# A nanobody against ribosomal protein uS19, mutation by mutation

Let's begin with a proline. It sits in a strand, an unusual home for a residue with no backbone NH to donate, and a tyrosine and a leucine from our nanobody rest against its ring. It belongs to our target, the small ribosomal subunit protein uS19 from Synechococcus sp.

Here is the target: MGRSLKKGPFIADSLLRKLEKQNDNDDKSVIKTWSRASTILPMMIGHTIAVHNGKSHIPVFITEQMVGHKLGEFAPTRTFKGHIKDKKGGR

And here is the starting nanobody, 126 residues long: EVQLVESGGGVVQPGGSLRLSCAASGFTISDYNMYWYRQAAGIERELIASILSNGRTAYVDSVKGRFTISRDNSENTMYLQMNSLRAEDTGLYYCARALLPSSSRSTTVLGSPGYWGQGTLVTVSS

Numbering runs sequentially along each chain, with no antibody scheme. Every structure and every effect on binding here is computed, not measured.

At the start, binder Y35 in CDR1 and framework L47 cover that proline, target P59. Other framework residues make polar contacts, CDR2 leans on target F61, and CDR3 reaches target I58 and F74. Each trial mutates the best design so far, which we'll call the incumbent.

## 1. V109K and L110W

We start in CDR3, where binder V109 grazes target P76 and binder L110 grazes target M66. With V109K and L110W, predicted binding weakens sharply. The variant cannot be placed reliably, so we have no new contacts to read. A charge or a bulky ring may suit these nonpolar neighbours poorly, but we can't separate the two.

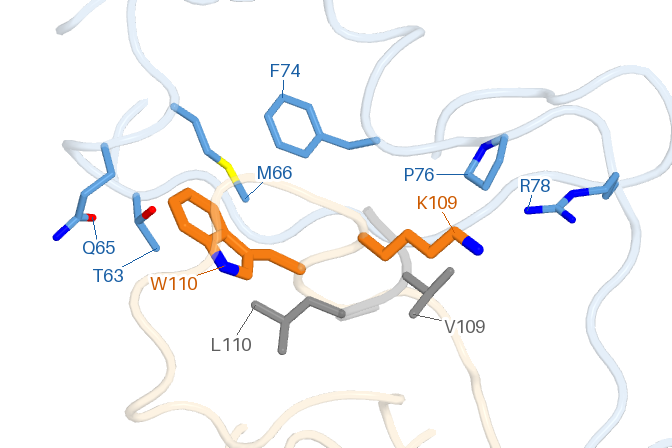
V109K and L110W near target M66, F74 and P76, with old side chains gray, new ones orange and target residues blue. Only one of the repeated predictions is pictured each time, with dashes for its possible hydrogen bonds; the text counts only contacts that most of the models share.

## 2. Y59W and S112T

Binder Y59, in CDR2, hydrogen-bonds backbone to backbone with target V30, while S112 in CDR3 brushes target I58, F74 and P76. Versus the incumbent, the Y59W and S112T variant is predicted to be about as good, so the incumbent stays. Both positions keep their contacts, plausibly because one uses its backbone and the other changes little. Elsewhere, binder K64 loses its hydrogen bond to target S29.

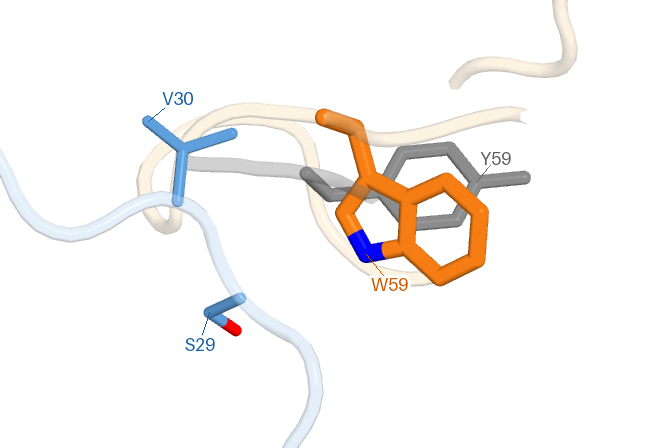
Y59W beside target S29 and V30.

## 3. P113A

Binder P113, in CDR3, rests against target I58. Bearing P113A, the nanobody is expected to bind far less strongly, and no dependable complex emerges. Proline offers both a nonpolar ring and a restrained backbone, so alanine may cost packing and loop shape together.

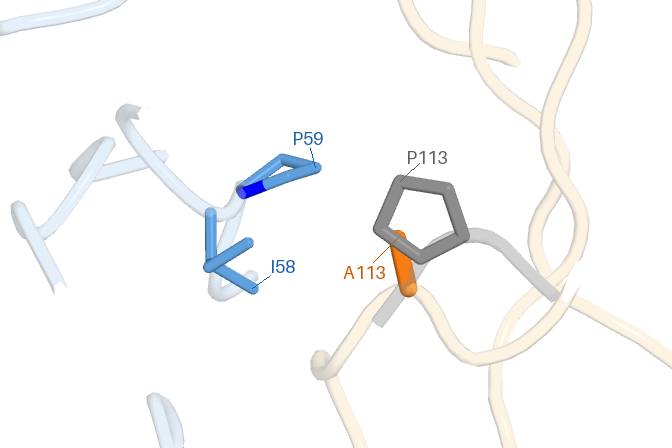
P113A with target I58 and P59.

## 4. S50H

Now take binder S50, a CDR2 residue with no consistent target contact. With S50H, modelled binding weakens. The docking is uncertain, and contacts don't explain the loss; perhaps this spot lacks room for a ring.

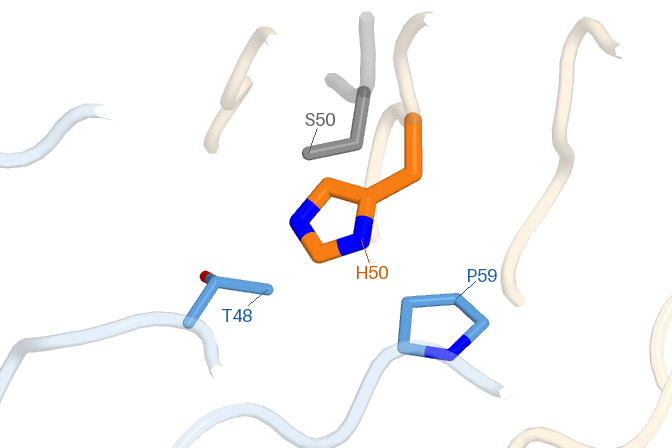
S50H near target T48 and P59.

## 5. R56F

Binder R56, also in CDR2, lies against target F61. Versus the incumbent, the R56F variant is predicted to be much the weaker binder, with no trustworthy arrangement on the target. Arginine can lay its flat, charged tip on an aromatic ring and still donate hydrogen bonds, a combination that phenylalanine may be unable to replace.

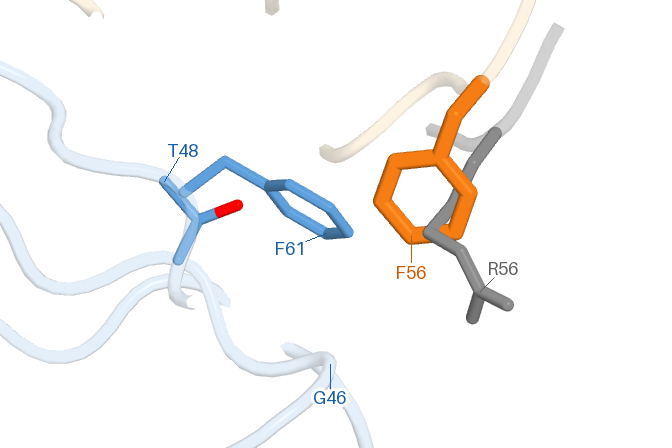
R56F with target G46, T48 and F61.

## 6. G111A

Back in CDR3, binder G111 just skims target I58 and P59. Bearing G111A, the nanobody binds far less strongly in the prediction, and its placement becomes unclear. We have added only a methyl group, which suggests either a very tight space or a backbone turn that needs glycine.

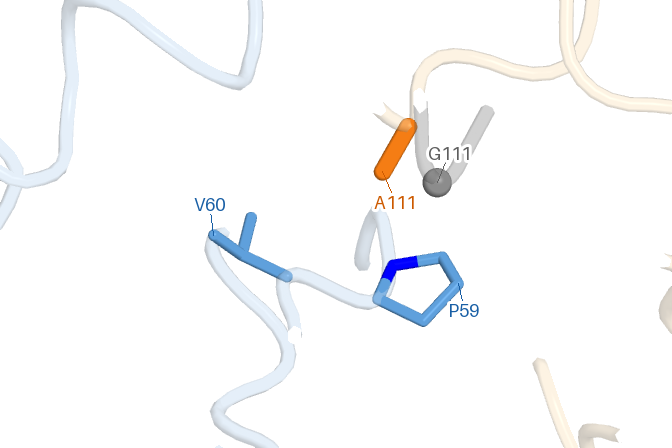
G111A beside target P59 and V60.

## 7. T108R

Binder T108, in CDR3, lightly touches the target from E73 through P76. With T108R, predicted binding holds steady, and the mutation is not kept. Yet the arginine packs against target E73 and forms a salt bridge with it. The cost of shedding water and ordering a long side chain may cancel that attraction.

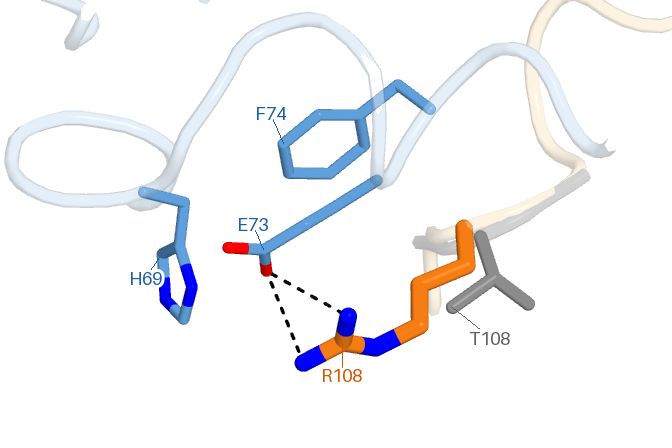
T108R with target H69, E73 and F74.

## 8. L110Y

We return to binder L110 and its glancing contact with target M66. Versus the incumbent, the L110Y variant is the weaker binder by prediction, and its contacts are unresolved. An aromatic ring may fit this part of CDR3 less well than leucine, which would agree with the tryptophan variant in trial 1.

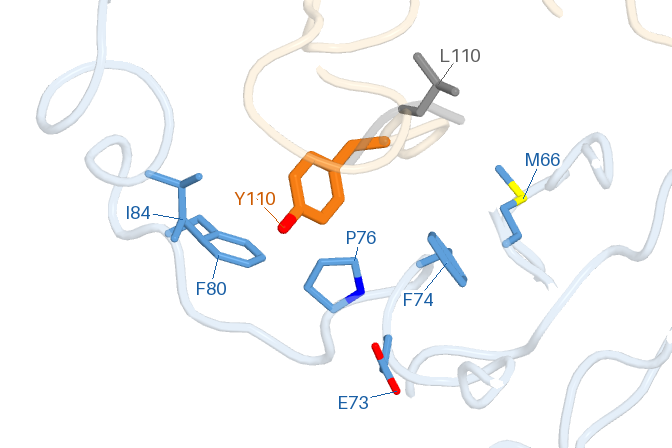
L110Y with target M66, F74, P76 and F80.

## 9. L99K and G111P

Both mutations fall in CDR3, where L99 has no stable target contact and G111 skims target I58 and P59. Bearing L99K and G111P, the nanobody is computed to bind far less strongly, without settling into a clear position. Losing glycine could be enough, given trial 6, though the lysine may contribute.

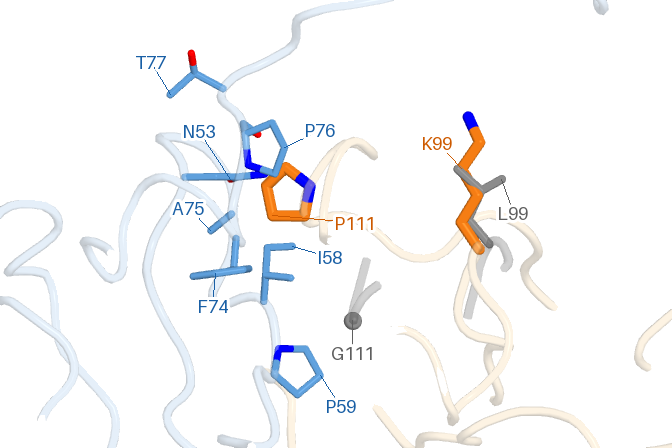
G111P and L99K, laid onto the earlier design's pose, near target I58, P59, F74 and P76.

## 10. Y59W

Here Y59W comes alone, at the binder position whose backbone pairs with target V30. With this mutation, predicted binding weakens, and the complex is no longer well defined. Recall that it was tolerated alongside S112T. The threonine may have compensated, but the contacts don't explain the difference.

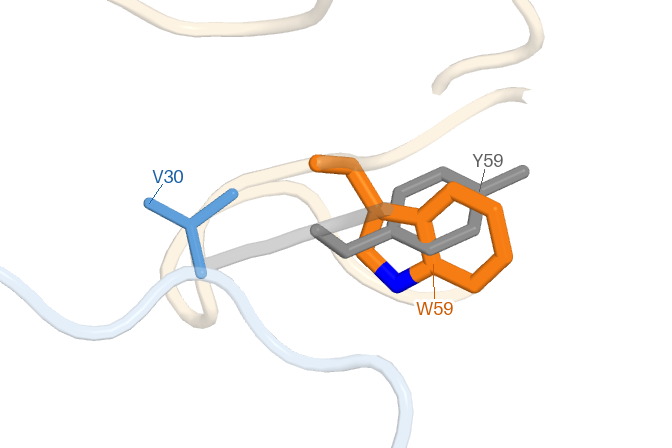
Y59W next to target V30.

## 11. T107S and G111E

In CDR3, binder T107 sits against target F74, and G111 lies close to target I58 and P59. Versus the incumbent, the T107S and G111E variant is expected to be far weaker. We get no reliable geometry. Serine gives up a methyl group, and glutamate brings bulk and charge where even alanine fared badly; either or both may matter.

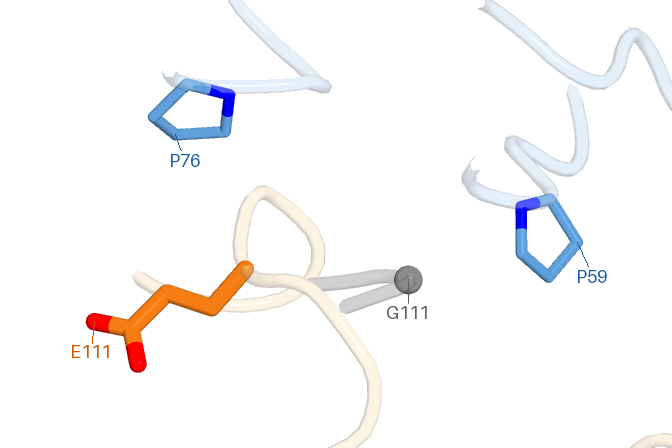
G111E, laid onto the earlier design's pose, with target P59 and P76.

## 12. L52Y

Binder L52, in CDR2, presses on target F61. Bearing L52Y, the nanobody is predicted to bind less strongly. Where the tyrosine ends up is uncertain, but its longer, rigid side chain probably fits beside that phenylalanine less neatly than leucine does.

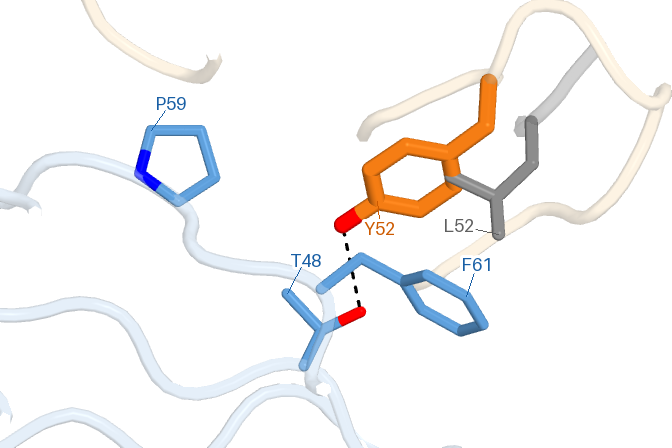
L52Y with target T48, P59 and F61.

## 13. T107I

Consider binder T107 again, against F74 in a target helix. With T107I, predicted binding improves, and this variant becomes the incumbent. Isoleucine keeps the contact, and neighbouring binder T108 now packs against target F74 too. The mutation preserves threonine's branching while trading its hydroxyl for hydrocarbon, which likely suits the aromatic surface.

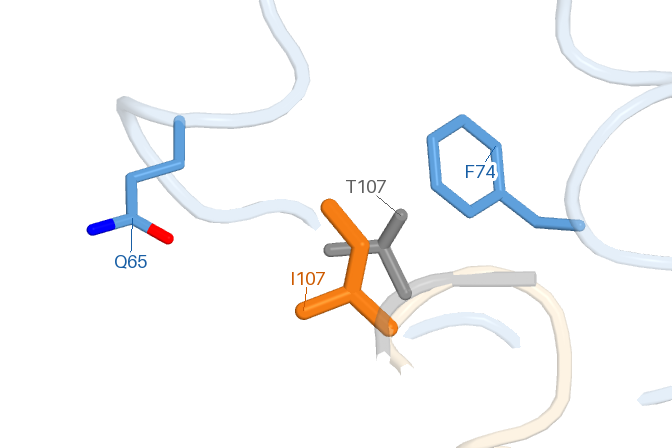
T107I beside target Q65 and F74.

## 14. T108K and G114S

Binder T108 now rests on target F74, while G114, further along CDR3, makes no lasting contact. Versus the incumbent, the T108K and G114S variant is predicted to be the stronger binder, so both mutations carry forward. The lysine lies along target E73 and F74 and forms a salt bridge with E73, and the serine meets target K81. Either could help. Remember that arginine made a similar bridge without a gain, so we can't simply credit the charge.

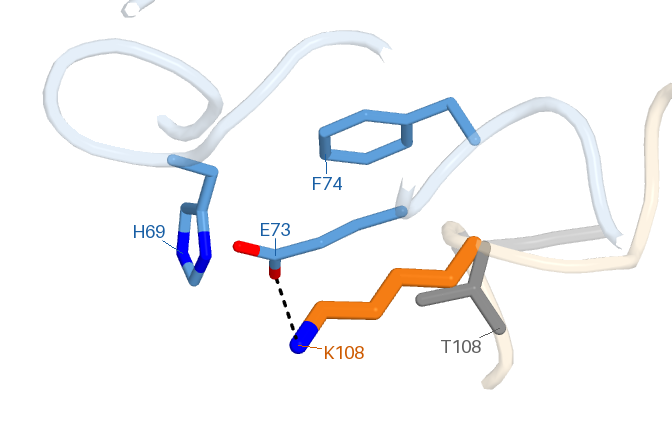
T108K with target H69, E73 and F74.

## 15. S112Y

Binder S112 only brushes target I58 and P76 in the incumbent. Bearing S112Y, the nanobody is expected to bind more strongly, and we keep the mutation. Tyrosine packs against target I58, P76 and F80. Nearby, binder V109 gains packing with target F80, and binder P113 with target P59. The larger side chain appears to fill a nonpolar space that serine left open.

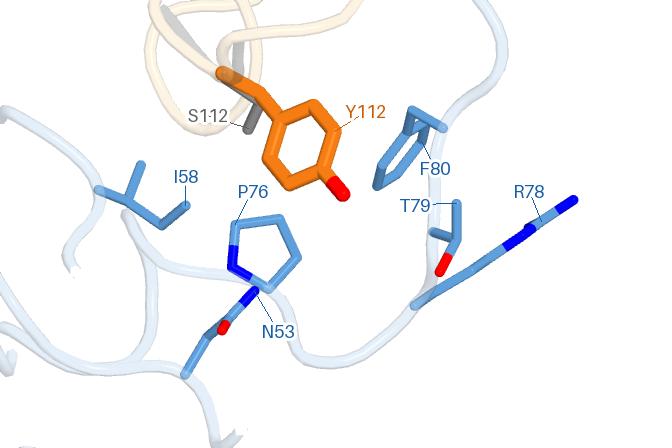
S112Y among target I58, P76 and F80.

## 16. V109L

Binder V109 now leans on F80, in a target loop. With V109L, computed binding holds steady, so valine stays. Leucine reaches target P76 as well as F80, binder V60 meets target K32, and binder Y112 hydrogen-bonds to the backbone of target F80. But binder L99 loses its packing against that phenylalanine, so the gains and the loss may balance.

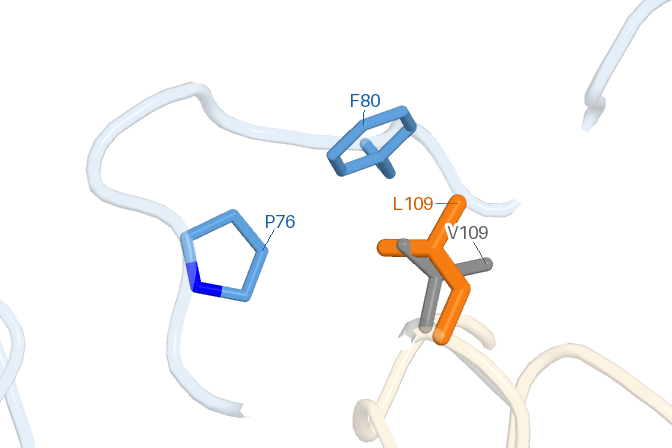
V109L with target P76 and F80.

## 17. G111I

In this remodelled CDR3, binder G111 has just a faint contact with target P59. Versus the incumbent, the G111I variant is predicted to be far weaker, and it finds no convincing fit. Every variant lacking this glycine has fared similarly, whatever the chemistry, which points to space or backbone geometry.

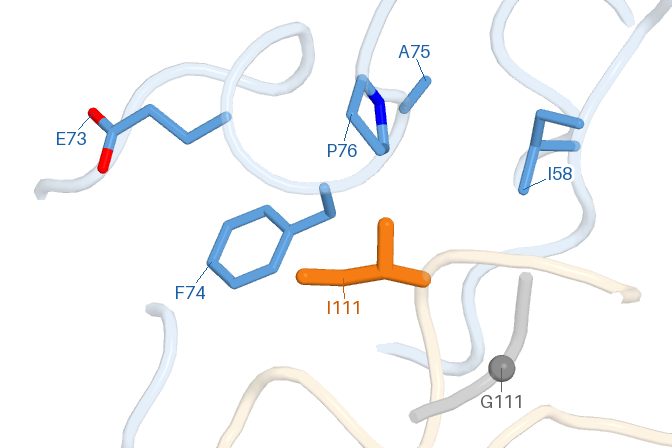
G111I near target I58, F74 and P76.

## 18. S50N and Y59A

In CDR2, binder S50 now grazes target T48, and binder Y59 still pairs with the backbone of target V30. Bearing S50N and Y59A, the nanobody is modelled to bind far less strongly, with no contacts we can trust. Asparagine may crowd the interface, or the tyrosine ring may be needed to support its own strand; this pair can't tell us which.

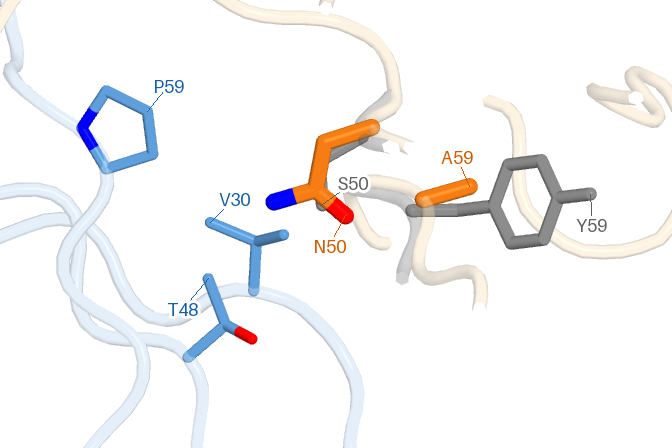
Y59A and S50N, laid onto the earlier design's pose, with target V30, T48 and P59.

## 19. N54S and Y112L

Binder N54, in CDR2, has no regular target partner, while binder Y112 packs against target I58, P76 and F80. With N54S and Y112L, predicted binding improves, and both are kept. Leucine touches the same target residues, and the serine, like the asparagine, has no regular partner. Leucine may fit the patch more snugly, though an indirect effect of N54S remains possible.

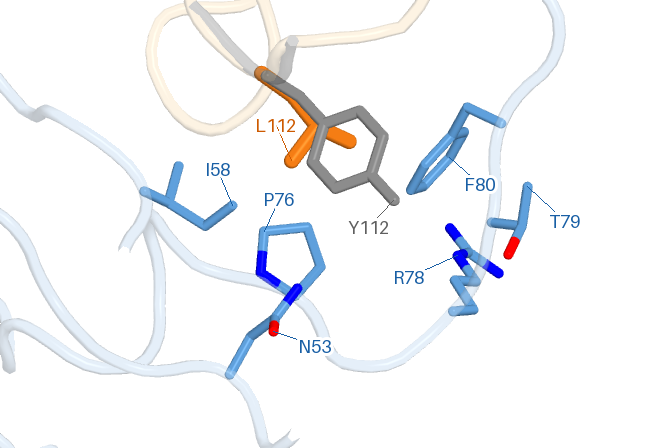
Y112L among target I58, P76 and F80.

## The resulting design

The best design overall carries N54S, T107I, T108K, S112L and G114S relative to the start. It is predicted to bind far better, with a confidently modelled interface.

Here is its sequence: EVQLVESGGGVVQPGGSLRLSCAASGFTISDYNMYWYRQAAGIERELIASILSSGRTAYVDSVKGRFTISRDNSENTMYLQMNSLRAEDTGLYYCARALLPSSSRSIKVLGLPSYWGQGTLVTVSS

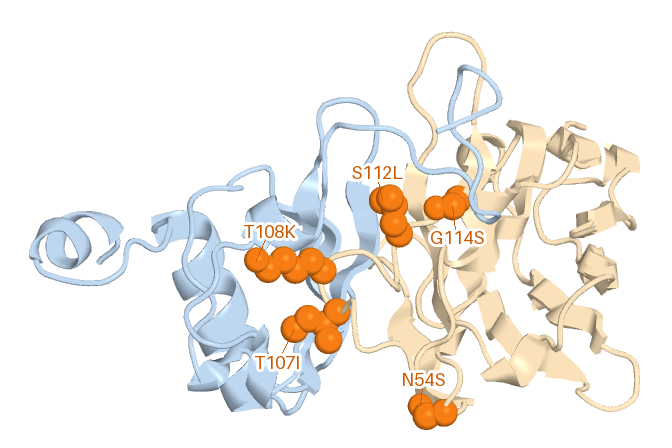
The whole final complex, with the target pale blue, the binder pale orange and side chains that differ from the start as orange spheres.

## What this target wants

So what do the predictions favor? First, nonpolar cover for the target's strands. Binder Y35, L47 and P113 gather around target P59, with P113 also on target I58. Binder L52 and R56 hold target F61, and the arginine also hydrogen-bonds to the backbone of target G46.

Second, they favor aliphatic side chains in CDR3: I107 against target Q65 and F74, L112 against target I58, P76 and F80, and L99 and V109 on that same F80. A lysine at binder position 108 complements target E73, though its own benefit is never isolated.

Third, the favored design keeps its polar contacts. Binder Y37 bonds to the backbone of target H57, and binder Y59 pairs with that of target V30. Binder E44 and D61 hydrogen-bond to target H52 and S29, respectively, while binder E46 and K64 form salt bridges with target K32 and D27. Of these binder positions, only 59 is tested here.

As for what to avoid, the predictions argue against aromatic replacements at binder positions 52, 56 and 110, against enlarging S50, and for caution in changing Y59. Above all, they favor leaving binder G111 and P113 alone, probably because these shape the loop that brings CDR3's nonpolar side chains to the target.